Nanobody mutations against ribosomal protein uL22

The target was large ribosomal subunit protein uL22 from Gammaproteobacteria: MEVSARLRYARISTRKTRLAADMIRGRHVEEAANALAFTPRRAAQLLGKVLNSAIANAQTNFGADIDELYVSKVLVDEAKPFRRYRARARGRGARILKPQTHVSLTLSDQRGSGWDSEEDES

The starting nanobody was: QVQLAESGGGLVQAGGSLRLSCAASGRTSGLGSIGWFRQAPGKERDFVAGIDRSSGKTYYADSVKGRFTITRDNYKNTLYLQMDSLKPEDTAVYYCKGLEYNEASDDYDEVWGQGTLVTVSS

Computed backbone of the complex, before any changes:
């Protein structure tokens, strides 16, 4: 079973978000949620909300056992920055590009890395 | 700025119980996740239990699940850790930690208390 959650166009830096994602990739969901909850980074707090949403969906929609869930995938991509033109009077012609980020997070209850369930019979 | 002060530590026999308190003072409205960490001699600080303020979820380290209970009294701005069935391995300095949102940086600051010693004798 896999459950995914996404956050698109988050107004946070991609670099900071990748650092938070690295903390949780491959970890059990309770450990991951705890690590994010106590990390003093806004990106970690946002990623924690995405993670908690995915956990809730897994439990509600699939009856998943939280003790078996782990973070199987976290993808962090740059999104188009957003521009602010409205700060004209003080900055006269200043344009500000605000970074934005896409985040995709997947939970799984299938332990073990990869599908080398094959002892090569396929 | 939030300040945290622990109390309630002491000497207790194995199998006994103890309740730690962490009083928060100052601008507590900006306080997010809050929890307990402990540091045994010669070791790093380890997570014990915590509460995510936004979701209200509680988290426990595996070593204390079923024995420790974290609660929060919002009227007194106080976090409690009820420790039951104490073991000699629980001997450590227990620290209260919180995250405080900083509007200037749009990020979080760590806030730590001074710690309270818990000794569990055989």

The site centred on a target loop, Phe38 to Arg41, and its flanking helices. Binder framework residues Phe37 and Phe47 lay against target Phe38, CDR1 and CDR2 met the preceding helix, and CDR3 covered target Pro40, Arg41 and Arg42. Numbering is sequential along each chain and follows no antibody scheme.

All structures and outcomes here came from computation, with nothing measured in an assay. Each variant carried mutations to the parent sequence, meaning the best binder up to that point.

Y108L and E110D shortened two CDR3 residues that touched target Pro40, with binder Tyr108 also reaching target Arg42 and Gln45. Predicted affinity was essentially unchanged, and the parent sequence was kept. Both replacements preserved those contacts, suggesting that leucine could cover this surface in place of a ring. Elsewhere, binder Asp107 gained a salt bridge to target Lys16, while binder Phe37 lost contact with target Phe38.

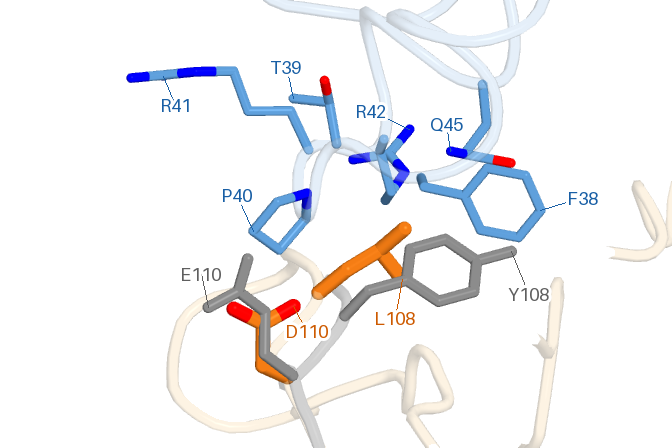
Y108L and E110D near target Pro40, Arg42 and Gln45, with old side chains gray, new ones orange and target residues blue. Throughout, dashed lines are the polar contacts of just the one model drawn; the text goes by what most predictions agree on, which may be fewer bonds.

D107N and D109Q neutralized two CDR3 acids. Binder Asp107 had rested against target Arg41 and hydrogen-bonded to the target Arg42 backbone, while binder Asp109 had no steady partner. Predicted affinity was lower. The variant could not be placed reliably, perhaps because it offered less negative charge to this basic patch.

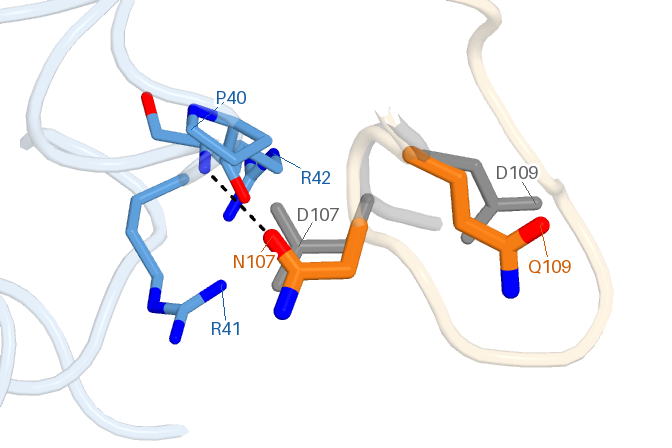
D107N and D109Q with target Pro40, Arg41 and Arg42.

G50P replaced a CDR2 glycine that grazed target Phe38, and Y108A removed the ring lying across target Pro40, Arg42 and Gln45. This pair lowered predicted affinity and left the binding position uncertain. Proline may have strained the binder's strand, and alanine would cover less surface than tyrosine or leucine.

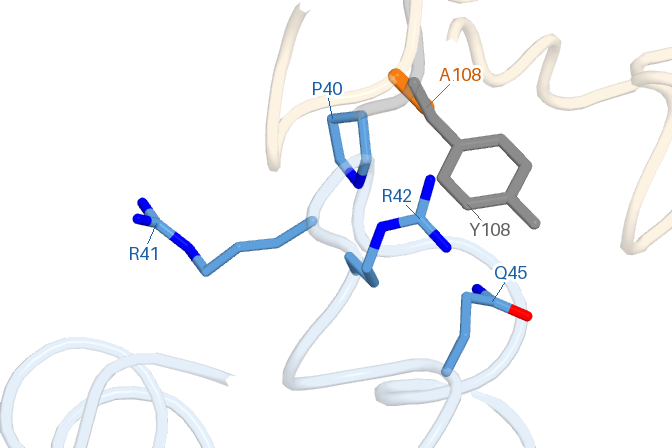
Y108A with target Pro40, Arg42 and Gln45.

Y108A was then paired with K97W. In CDR3, Lys97 had touched target Phe38 and hydrogen-bonded to its backbone. Predicted affinity was much lower, with no dependable model of the complex. A rigid indole might have broken that bond, adding to the loss of the tyrosine ring.

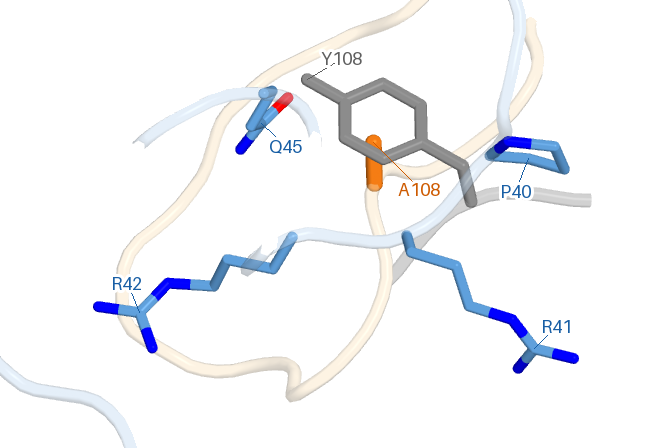
Y108A beside target Pro40, Arg41 and Arg42.

I34Y enlarged a CDR1 residue in marginal contact with target Phe38, while Y108K replaced the tyrosine beside target Arg42. The variant had far lower predicted affinity and no clear placement. Lysine could have repelled the target's arginines, and the new tyrosine could have crowded the nanobody core.

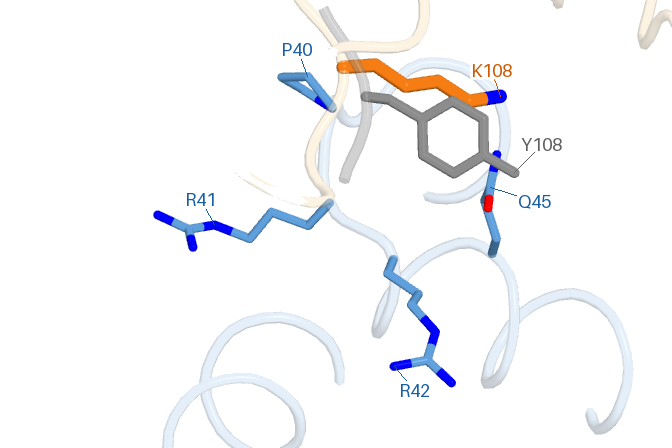
Y108K with target Arg41, Arg42 and Gln45.

L99M and D106R both fell in CDR3, where Leu99 had nestled against target Phe38 and Pro40, and binder Asp106 had formed a salt bridge with target Arg42. Predicted affinity dropped sharply. The new contacts were uncertain, but charge reversal plausibly turned attraction into repulsion, and flexible methionine may have fitted less snugly.

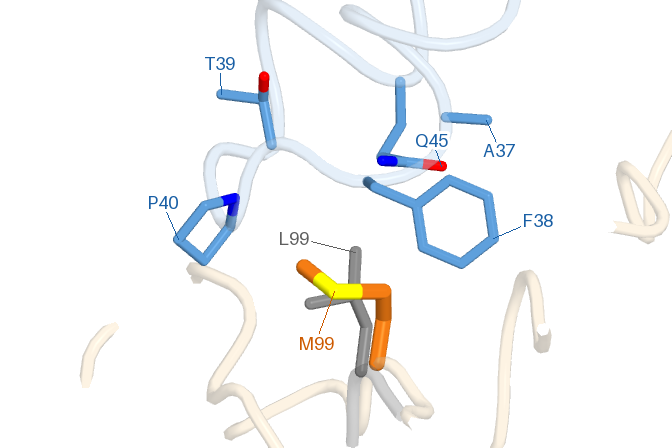
L99M with target Phe38, Thr39 and Pro40.

G35F added a ring to a CDR1 position that skimmed target Phe38, and D107N removed the charge beside target Arg41. Much lower predicted affinity followed, without a trustworthy complex. The glycine may have been leaving room for the target's ring, although the lost charge could also have contributed.

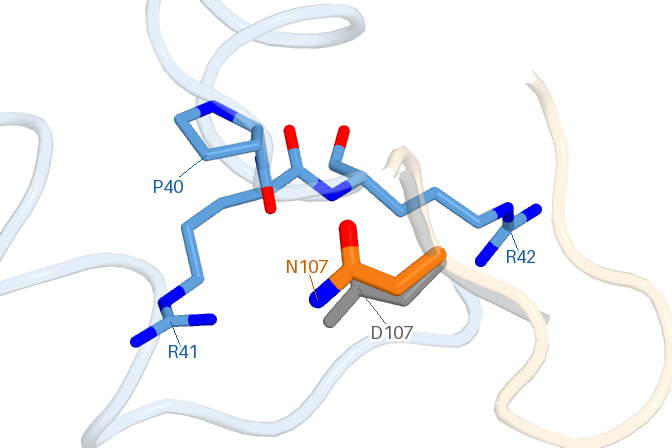
D107N, overlaid on the parent's pose, with target Arg41 and Arg42.

S33W changed the CDR1 serine that hydrogen-bonded to the target Ala37 backbone and touched target Phe38. Alongside it, Y59N replaced the CDR2 ring lying on target Ala33 and Asn34. Predicted affinity was far lower, and the binding geometry was unresolved. Tryptophan was possibly too large for its space, and asparagine too small to cover the helix.

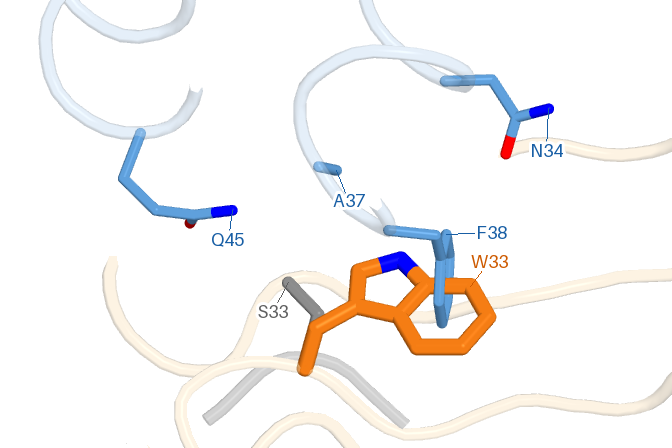
S33W, overlaid on the parent's pose, with target Ala37 and Phe38.

In CDR2, D52F replaced an aspartate that only brushed target Asn52, and Y59I replaced the tyrosine on target Ala33 and Asn34. The result was lower predicted affinity. No reliable contacts emerged, but branched isoleucine may have matched the helix surface less well than a flat ring.

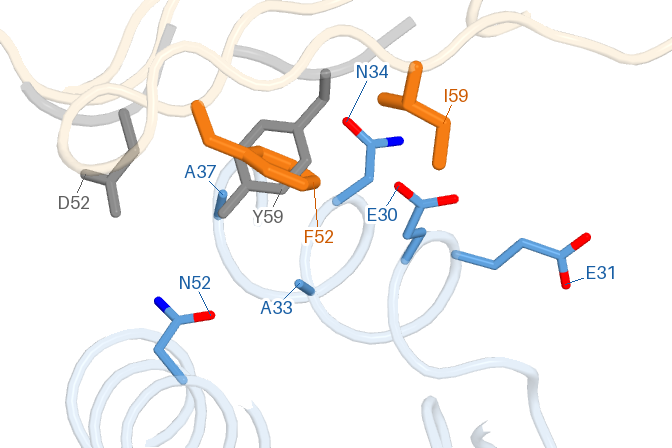
Y59I and D52F with target Ala33, Asn34 and Asn52.

S54D altered a CDR2 serine just within reach of target Lys49, and D107R reversed the charge next to target Arg41. Predicted affinity came out lower, with the binder's placement in doubt. Repulsion between arginines may have outweighed any attraction to the lysine.

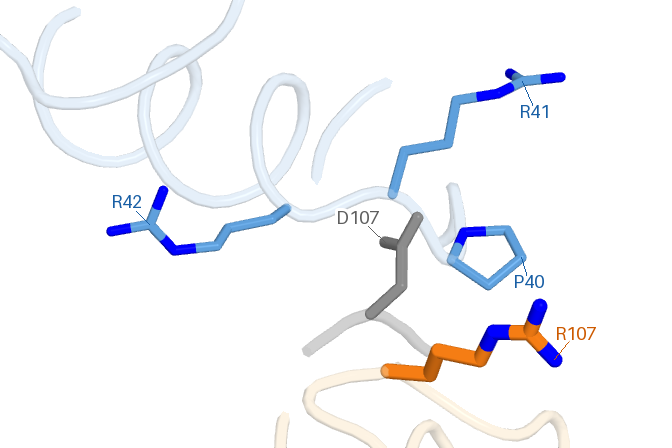
D107R with target Pro40, Arg41 and Arg42.

S33E lengthened the residue bonded to the target Ala37 backbone, and L99F enlarged the one against target Phe38 and Pro40. Together they made predicted affinity much lower, and no convincing complex formed. Glutamate cannot normally donate the hydrogen bond that serine did, and either side chain might have crowded target Phe38.

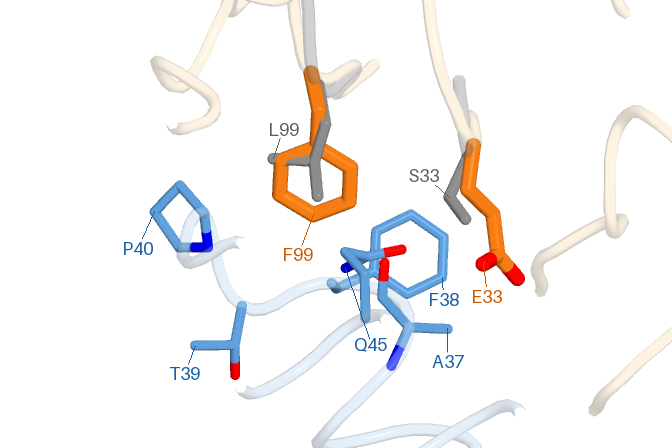
L99F and S33E, overlaid on the parent's pose, with target Ala37, Phe38 and Pro40.

G30R in CDR1 and T58I in CDR2 changed residues with no stable target contact. Predicted affinity was higher, and this variant became the parent sequence. Neither new side chain engaged the target consistently, so the contacts did not explain the gain.

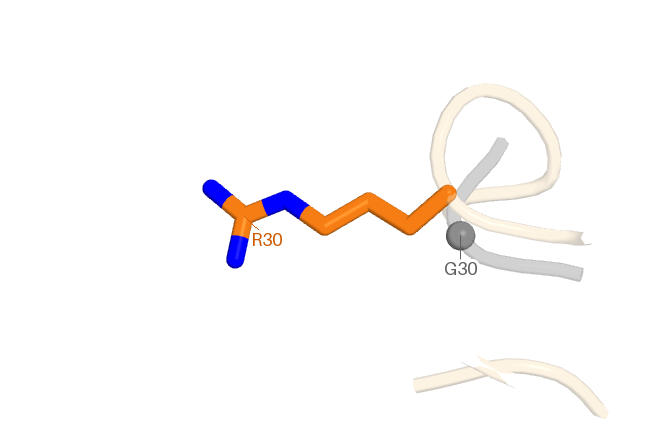
G30R, with no target residue close enough to draw.

G35V and L99V put valine in place of the glycine at the edge of target Phe38 and the leucine on target Phe38 and Pro40. Against the new parent, predicted affinity was far lower. The complex was poorly defined, but the pair may have filled space the target's ring needed while shortening a side chain that supported it.

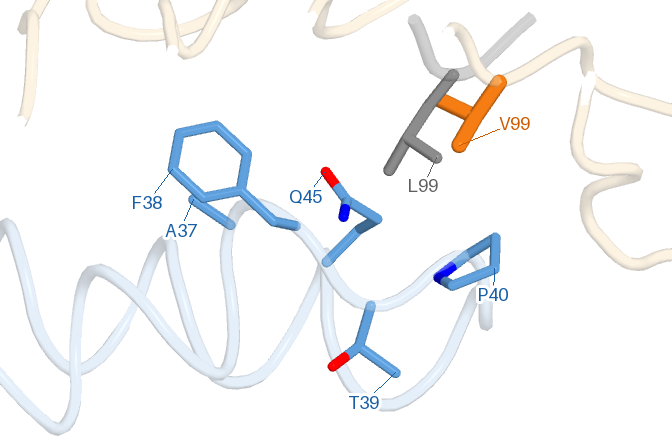
L99V with target Phe38, Thr39 and Pro40.

S33N replaced the serine contacting target Ala37 and Phe38, and A104D changed a CDR3 residue with no lasting target contact. Predicted affinity was much higher, and both mutations joined the parent sequence. Binder Asn33 kept the serine's contacts and added a hydrogen bond to target Gln45. Binder Tyr59 now touched target Phe38 and hydrogen-bonded to target Asn52, and the binder Tyr60 backbone bonded to target Asn34. The new amide plausibly helped by bridging the two helices. Binder Asp104 found no steady partner, though its charge may have suited the basic site.

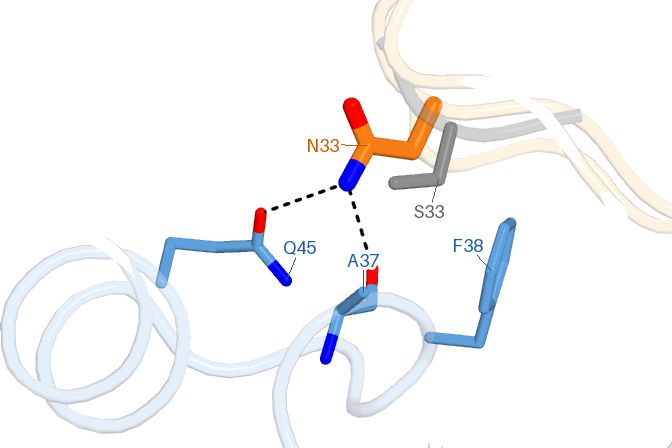
S33N with target Ala37, Phe38 and Gln45.

N33S removed the amide linking target Ala37 and Gln45, and I34V trimmed its neighbour, which scarcely met target Phe38. Predicted affinity fell far below the parent's. Serine kept the backbone bond but missed target Gln45. Binder Tyr59 lost contact with target Ala37 and Phe38, as did binder Lys57 with target Asn52. Because binder Asp104 remained, this supported a role for binder Asn33, though I34V prevented a clean test.

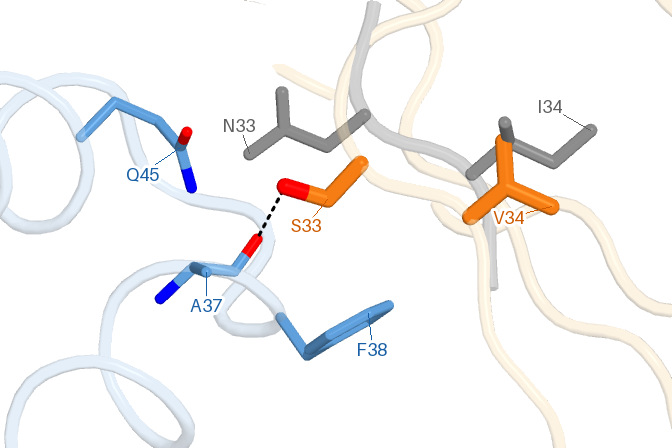
N33S and I34V with target Ala37, Phe38 and Gln45.

D52M replaced a CDR2 aspartate with no regular partner, and Y59N removed the ring now spanning target Ala33, Asn34, Ala37 and Phe38 and bonding to target Asn52. Predicted affinity was lower. Binder Met52 reached target Ala37 and Phe38, and binder Asn59 hydrogen-bonded to target Asn34, but binder Lys57 and Tyr60 lost their contacts. The additions apparently did not make up for the tyrosine's broad coverage.

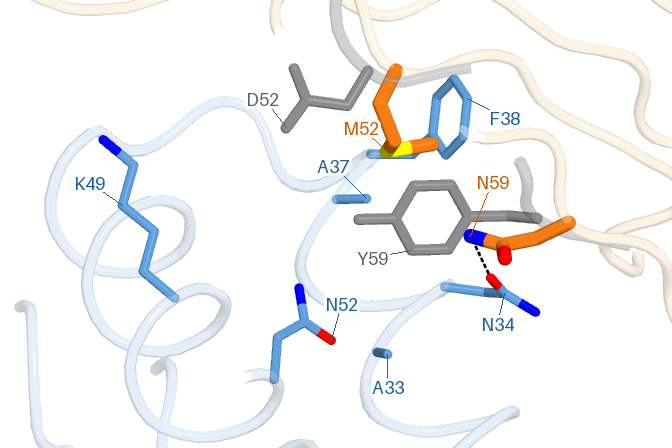
Y59N and D52M with target Asn34, Ala37, Phe38 and Asn52.

The best design carried G30R, S33N, T58I and A104D, and had much higher predicted affinity than the start: QVQLAESGGGLVQAGGSLRLSCAASGRTSRLGNIGWFRQAPGKERDFVAGIDRSSGKIYYADSVKGRFTITRDNYKNTLYLQMDSLKPEDTAVYYCKGLEYNEDSDDYDEVWGQGTLVTVSS

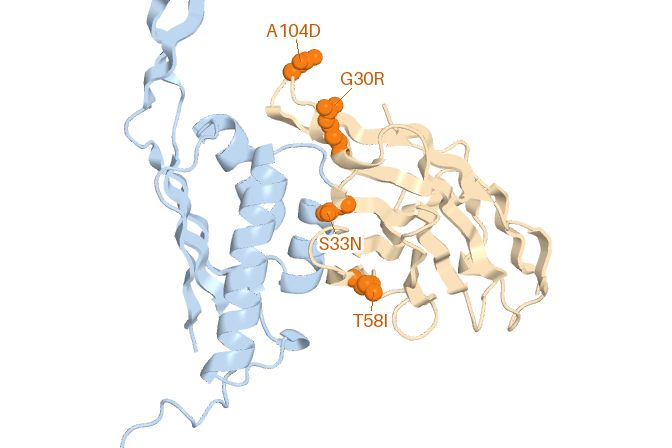
The final complex, with the target pale blue, the binder pale orange and the mutated side chains as orange spheres.

Overall, the predictions favored a binder that surrounded target Phe38 without crowding it. On the binder, that meant aromatic Phe37 and Phe47, a leucine at 99, Lys97 as a hydrogen-bond donor, and glycines left at 35 and 50. The flanking helices were best served by a compact amide at binder position 33 and a tyrosine's ring and hydroxyl at 59. Target Arg41 and Arg42 favored acids at binder positions 106 and 107, with a sizeable packing residue such as tyrosine or leucine at 108. Since mutations came in pairs, these individual preferences remained inferences. The predictions disfavored variants with added bulk around target Phe38, smaller residues at binder position 59, alanine at 108, or positive charge at 106 to 108.